User: My 79-residue minibinder covers a mostly helical, acidic surface of a bacterial DUF2750 domain-containing protein.

Target: MPELRQEYLDILEKREWSVSSYTDDGRVEIEWYSPAGEDFIICVGVEKFPDEVLDYSDSFDVDEHIAMWIETKQNGTHGVPGARQIVHDAEEIEKELDELAFELQEAERKLWLTGITAPSAR

Starting binder: MRLSPMEMWRIMKRIYRKIMKGGAADPEEIARLVDRMLELKADVLEALQSDDEEERRQAEFVAARHRKFLRELFAKLAQ

Structure prediction before any mutation:
């Protein structure tokens, strides 16, 4: 079962992402706590992990995340200050996904340029 | 105060999604959104010449993503 390269794990740790599990089908769950304390979890492939995160970040829609949170968390319209927090939270998640995607792409580029290389255990 | 390439990228993605998901139906609004996206592209291309290596790397990252999104956007707008 493939595991993430240490270089990617170091970036996750620096940015305060946790690896919560590896799945039988070659994916990894990583978790980040949003400013509102929401457990934001994504599950992406270990193979080409930087590209997997990039694809996720490209597809992340702030407005859809807000709508989903409002529907599931509030069950109604109580807490207008909660709505402002939800919007801010979704925007911070988008920002973190972009930064994580960028750093992972840069780590992969450096490995390629220095010849340290792709994992031999592929 | 000048936007970073990563801030520009987030704006570009929001513009892209708004157009692609039908959130802007008025041709005049679509034209304004496309103009803004092209202005951001010009700023990203300028950032490729920055003295700051991180800014250059971010600009390269964004330029590659922007080219993909812009191509897809124009394909949708072509009838």
């Amino acid at each position: 079962m493939p595991e993430l390269r240490q270089e990617y794990l170091d970036i996750l740790e620096k940015r305060e992402w946790s690896v919560s599990s590896y799945t039988d089908d070659g994916r990894v769950e990583i978790e980040w706590y949003s400013p509102a304390g929401e457990d934001f979890i994504i599950c992406v492939g270990v193979e080409k992990f930087p590209d997997e995160v990039l694809d996720y970040s490209d597809s992340f829609d702030v407005d859809e995340h807000i709508a989903m949170w409002i529907e599931t968390k509030q069950n109604g319209t109580h807490g207008v200050p909660g709505a402002r927090q939800i919007v801010h939270d979704a925007e911070e998640i988008e920002k973190e996904l972009d930064e994580l995607a960028f750093e992972l792409q840069e780590a992969e580029r450096k490995l390629w340029l220095t010849g340290i290389t792709a994992p031999s255990a592929r | 105060m000048r936007l970073s390439p990563m801030e520009m990228w987030r704006i570009m993605k929001r513009i892209y999604r708004k157009i692609m998901k039908g959130g802007a139906a008025d041709p005049e609004e679509i034209a304004r959104l496309v103009d803004r996206m092209l202005e951001l592209k010009a700023d990203v291309l300028e950032a490729l010449q920055s003295d700051d290596e991180e800014e250059r790397r971010q600009a390269e990252f964004v330029a590659a993503r922007h080219r993909k999104f812009l191509r897809e956007l124009f394909a949708k707008l072509a009838q």

What lies on that surface?

Advisor: The target offers a loop at Phe60 and Asp61, helices rich in aspartate and glutamate, and hydrophobic Leu54, Ala101 and Phe102. The binder's first and third helices face them. All structures and binding outcomes here are computed, not measured.

User: I'll name binder residues first, then the target residues they touch. The first trial is G23R/R65P. Loop residue Gly23 has no stable contact, while Arg65, in helix 3, touches Leu54 and pairs with Asp58. What is the predicted impact on binding strength?

Advisor: Predicted strength increases, making this the running best. Arg23 forms salt bridges with the target's Asp61, Asp63 and Glu64, while Pro65 loses both contacts. The added charge pairing probably outweighs that loss.

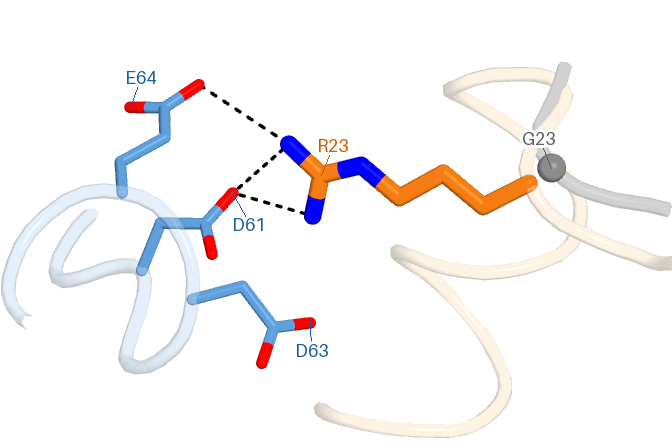
G23R beside Asp61, Asp63 and Glu64, with the old residue gray, the new orange and the target's blue. Each close-up shows one of several predicted models, with close polar atoms joined by dashes; the discussion ignores those that don't recur across predictions.

User: In helix 1, Lys13 bonds to Ser57's backbone and pairs with Asp98. In helix 3, Glu54 touches Phe102 and Arg67 has no partner. Is K13R/E54R/R67P predicted to strengthen or weaken binding?

Advisor: Predicted to weaken it greatly. The binder shifts, with Arg13 adding target Asp58 and Arg54 pairing with Glu106. Proline may distort helix 3, though its effect isn't isolated.

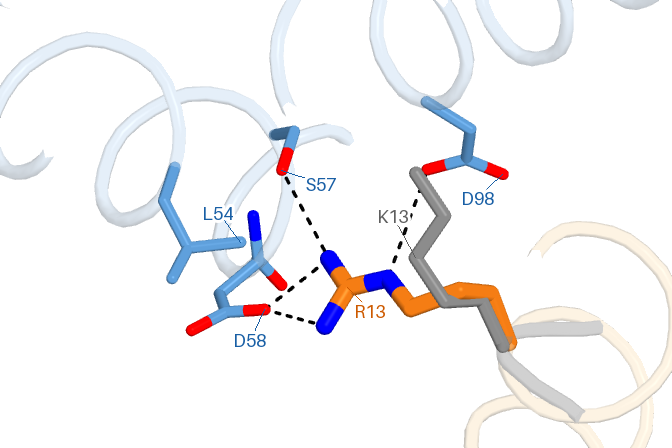
K13R near target Ser57, Asp58 and Asp98, with the old binder laid onto the new pose.

User: Arg17, in helix 1, bonds to Phe60's backbone and pairs with Asp61 and Glu94, while Arg23 holds its three carboxylates. Does R17I/R23K leave modelled binding better or worse than the running best?

Advisor: Much worse, with no reliable placement predicted. Isoleucine's side chain cannot hydrogen-bond and lysine has less reach than arginine, so the hold around the target's loop may fail.

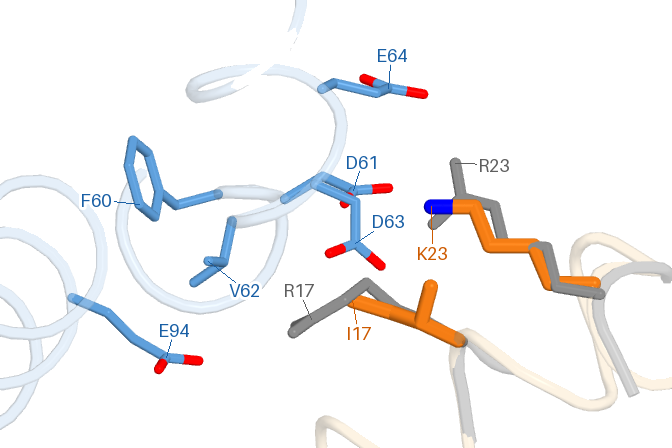
R17I/R23K laid onto the earlier pose, near target Phe60, Asp61, Glu64 and Glu94.

User: Met1 has no partner, Trp9 in helix 1 rests against Asp98, and Arg17 is as before. Does M1G/W9L/R17H improve predicted affinity?

Advisor: Yes, predicted affinity improves, and all three changes carry forward. Leu9 still meets target Asp98. His17 bonds to the backbones of Asp58 and Phe60 and lies against Ser59 and Asp61. Its compact polar ring may suit that loop, but the credit cannot be divided.

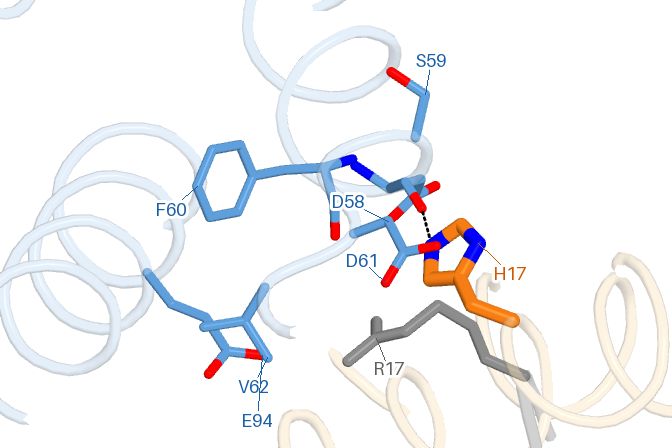
R17H beside target Asp58, Ser59, Phe60 and Asp61.

User: In helix 3, Phe61 nestles among Leu54, Ala101, Phe102 and Gln105, while Lys68 has no partner. How does F61Q/K68N affect computed binding strength?

Advisor: Computed strength decreases sharply. Gln61 hydrogen-bonds to target Glu106 but leaves Leu54 and Ala101, and Asn68 contacts nothing. A polar amide probably covers this hydrophobic patch poorly.

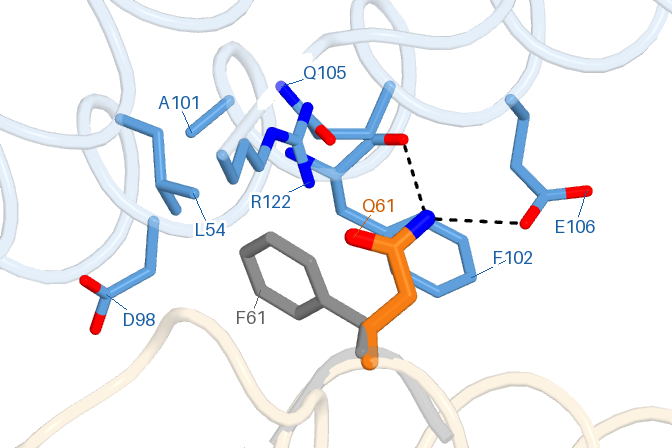
F61Q among target Leu54, Ala101, Phe102 and Glu106.

User: Arg14, in helix 1, touches Val62 and pairs with Glu91. The binder's Glu60 has no partner, and Phe61 fills its patch. Should R14M/E60D/F61V strengthen or weaken binding?

Advisor: It is predicted to weaken it greatly, leaving no trustworthy pose to read contacts from. Losing a salt bridge while shrinking the aromatic side chain plausibly removes two supports at once.

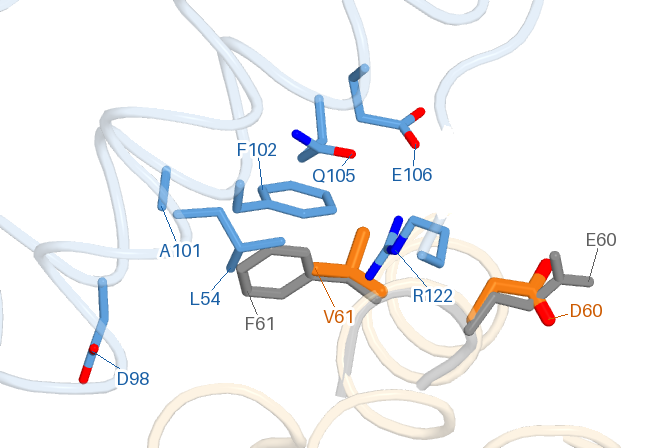
E60D/F61V laid onto the earlier pose, near target Leu54, Ala101 and Phe102.

User: Asp43, in helix 2, and Pro65 lack partners, while Gln58, in helix 3, touches Phe102. Is modelled binding better or worse with D43S/Q58M/P65R?

Advisor: Better in the model, so this becomes the running best. Met58 lies against target Phe102, Arg65 regains Leu54 and Asp58, and Lys68 also pairs with Asp58. Ser43 contacts nothing. Removing proline may steady the helix, and methionine may suit the aromatic surface.

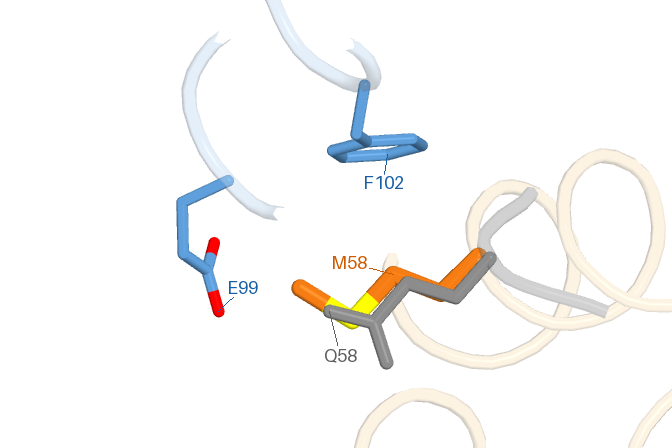
Q58M near target Glu99 and Phe102.

User: Lys13 holds Ser57 and Asp98, Phe61 occupies its patch, and Phe69, in helix 3, touches Asp58. Does K13H/F61H/F69Y improve expected affinity?

Advisor: No, expected affinity drops. His13 and Tyr69 both hydrogen-bond to target Asp58, but position 13 loses its salt bridge and His61 keeps only Phe102. The new bonds apparently cannot replace the lost charge and packing.

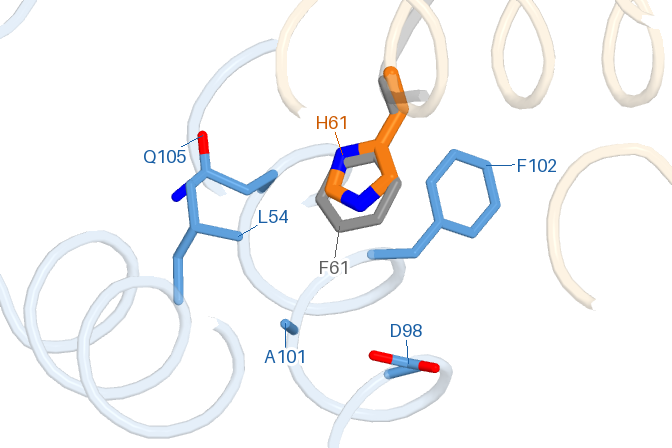
F61H near target Leu54, Ala101, Phe102 and Gln105.

User: His17 grips the target's loop, and Lys21, in helix 1, pairs with Asp61 and Glu64. Arg57, in helix 3, pairs with Glu106 and touches Phe102 and Arg109. What does H17R/K21G/R57K do to predicted binding strength?

Advisor: Predicted strength decreases. Arg17 keeps the backbone bonds and adds target Glu94, but Gly21 contacts nothing, and Lys57 touches Phe102 and Glu106 without a salt bridge. The lost charge pairs are a likely cause.

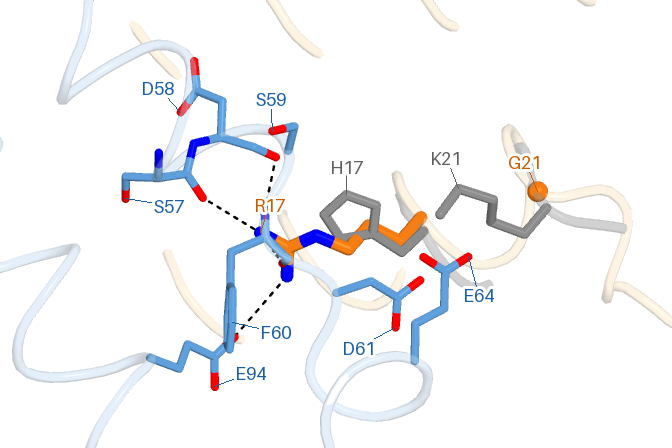
H17R/K21G near target Phe60, Asp61, Glu64 and Glu94.

User: Leu9 rests on Asp98, and Phe69 on Asp58. Is L9I/F69V predicted to strengthen or weaken binding?

Advisor: Predicted to weaken it considerably. Ile9 only grazes target Asp98, and Val69 loses Asp58. Both new side chains branch near the backbone, which may cost reach and helix stability.

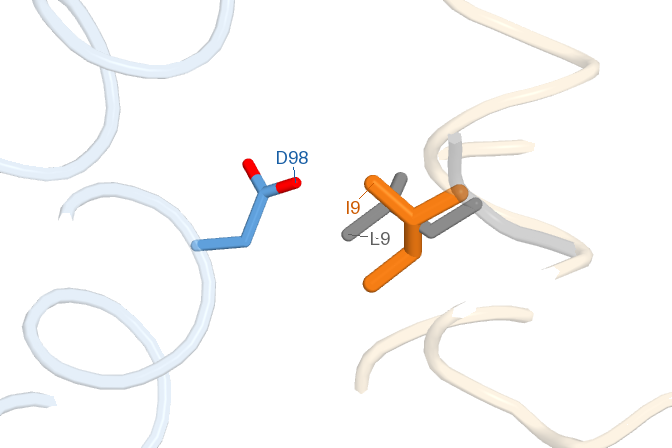
L9I beside target Asp98.

User: Leu9 meets Asp98, Arg14 holds Val62, Glu91 and Glu94, and Arg57 pairs with Glu106. Does L9H/R14I/R57E leave computed binding better or worse?

Advisor: Worse, as computed. His9 keeps target Asp98, but Ile14 merely brushes Val62 and Asp63, and Glu57 sits near Glu106. Lost salt bridges and repulsion between those glutamates probably contribute.

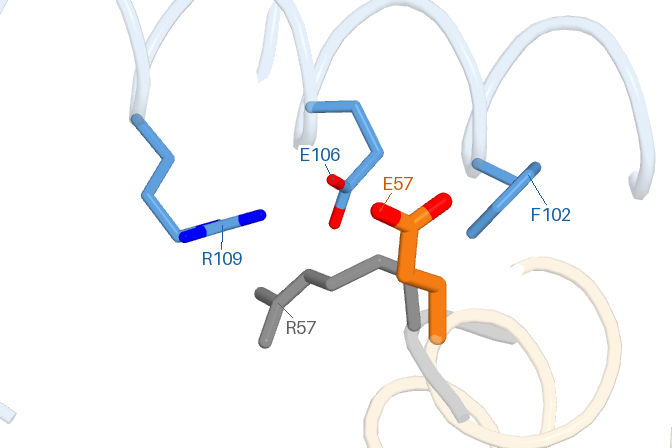
R57E near target Phe102, Glu106 and Arg109.

User: With Leu9 on Asp98, and Arg65 on Leu54 and Asp58, does L9N/R65W improve modelled affinity?

Advisor: No, modelled affinity drops. Asn9 hydrogen-bonds to target Asp98 and Trp65 to Asp58, but position 65 gives up its salt bridge and Leu54. Neutral hydrogen bonds may be a poor exchange here.

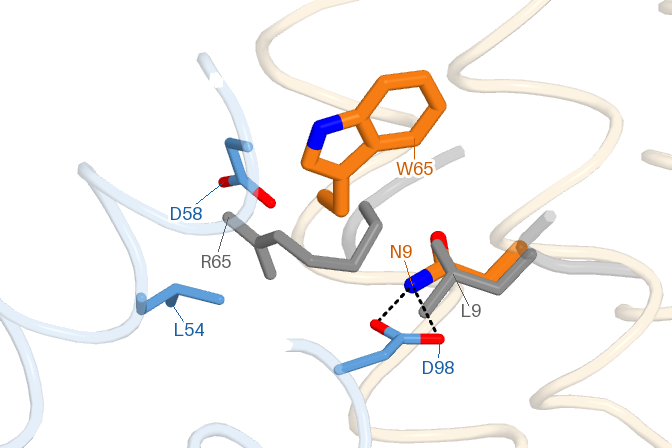
L9N/R65W near target Leu54, Asp58 and Asp98.

User: Lys21 pairs with Asp61 and Glu64, Ala47 in helix 2 has no partner, and Met58 touches Phe102. What is the predicted impact of K21R/A47R/M58K?

Advisor: Predicted strength is essentially unaffected, so the running best stays. Arg21 keeps both partners, Arg47 has none, and Lys58 adds target Glu99 while retaining Phe102. These long side chains seem to do much the same jobs.

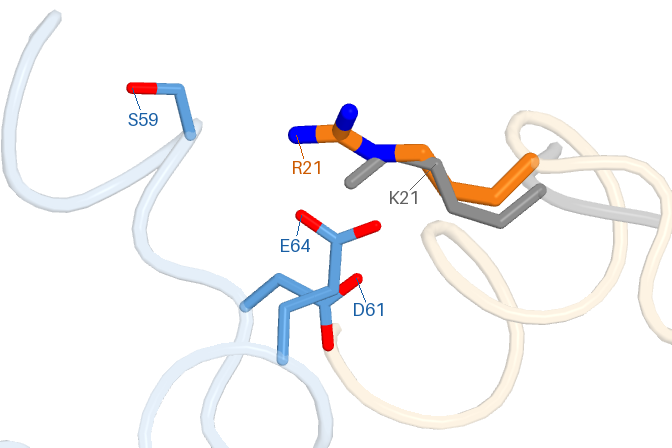
K21R near target Ser59, Asp61 and Glu64.

User: Glu28 and Val34, in helix 2, make no lasting target contact. Should E28A/V34T strengthen or weaken binding?

Advisor: Neither; predicted binding stays about the same, and the changes aren't kept. Both positions remain outside the interface, which probably explains it.

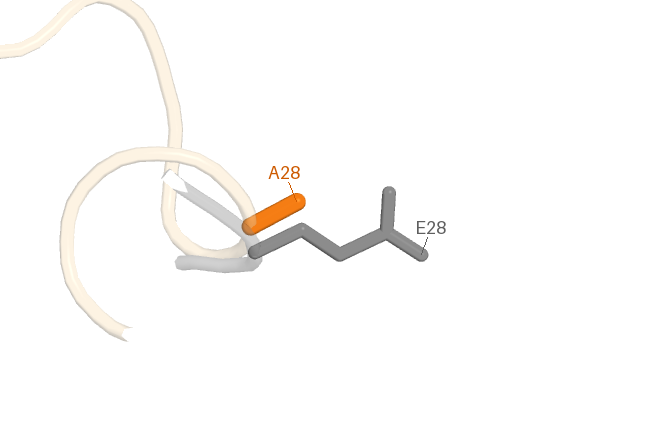
E28A, with no target residue close enough to draw.

User: Lys13 holds Ser57 and Asp98, Arg14 pairs with Glu91 and Glu94, and Lys68 with Asp58. Is predicted binding better or worse with K13N/R14M/K68R?

Advisor: Far worse, by prediction. Asn13 only hydrogen-bonds to target Asp98, Met14 loses contact, and Arg68 switches to Asp55. Removing two positive charges facing acidic residues is the likely cost.

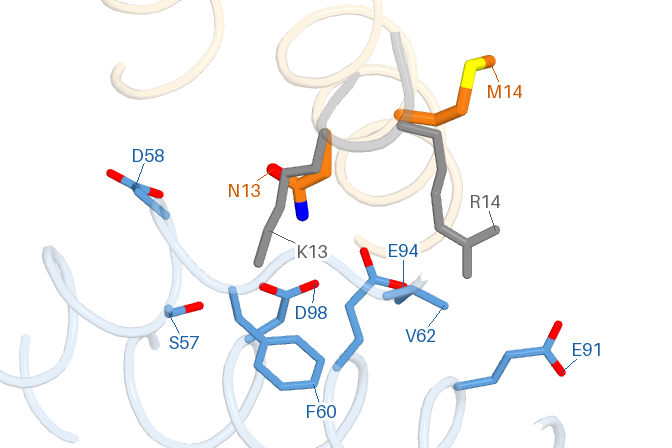
K13N/R14M near target Ser57, Glu91, Glu94 and Asp98.

User: Arg23 pairs with Asp61, Arg57 with Glu106, and Lys68 with Asp58. Does R23K/R57F/K68A improve expected affinity?

Advisor: No, expected affinity drops steeply. The binder sits differently, with Phe57 against target Ala83, Arg84 and Val87, and neither Lys23 nor Ala68 engaged. The lost salt bridges may have helped set its position.

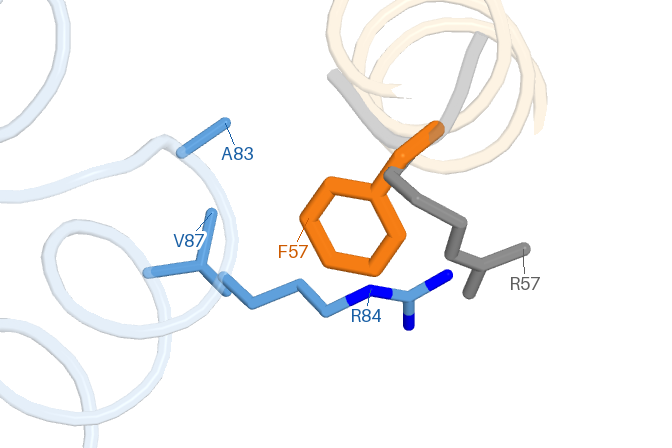
R57F near target Ala83, Arg84 and Val87, with the old binder laid onto the new pose.

User: Which design comes out best overall?

Advisor: The one carrying M1G/W9L/R17H/G23R/D43S/Q58M, with Arg65 restored. It is predicted to bind far better than the start, with a confidently modelled interface.

Final binder: GRLSPMEMLRIMKRIYHKIMKGRAADPEEIARLVDRMLELKASVLEALQSDDEEERRMAEFVAARHRKFLRELFAKLAQ

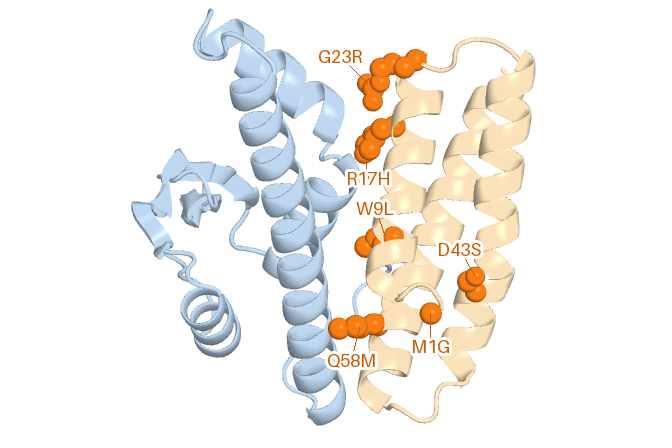
The final complex, with the target pale blue, the binder pale orange and side chains differing from the start as orange spheres.

User: What does this target want from a binder?

Advisor: The predictions favor positive charges around a hydrophobic contact, though changes came in groups, so individual roles are inferred. In and just beyond helix 1, that means Lys13 for target Asp98, Arg14 for Glu91 and Glu94, lysine or arginine at 21 for Asp61 and Glu64, and Arg23 for Asp61. The binder's His17 supplies hydrogen bonds to the target's backbone, and Leu9 adds packing.

In helix 3, they favor Phe61 on the target's Leu54, Ala101 and Phe102, a long side chain at 58 over Phe102, and Arg57 for Glu106. The binder's Arg65, Lys68 and Phe69 surround target Asp58.

They disfavor removing or reversing those charges, smaller or polar residues at binder position 61, and branching near the backbone at 9 and 69 together. Proline in helix 3 looks risky, although one improved variant carried it.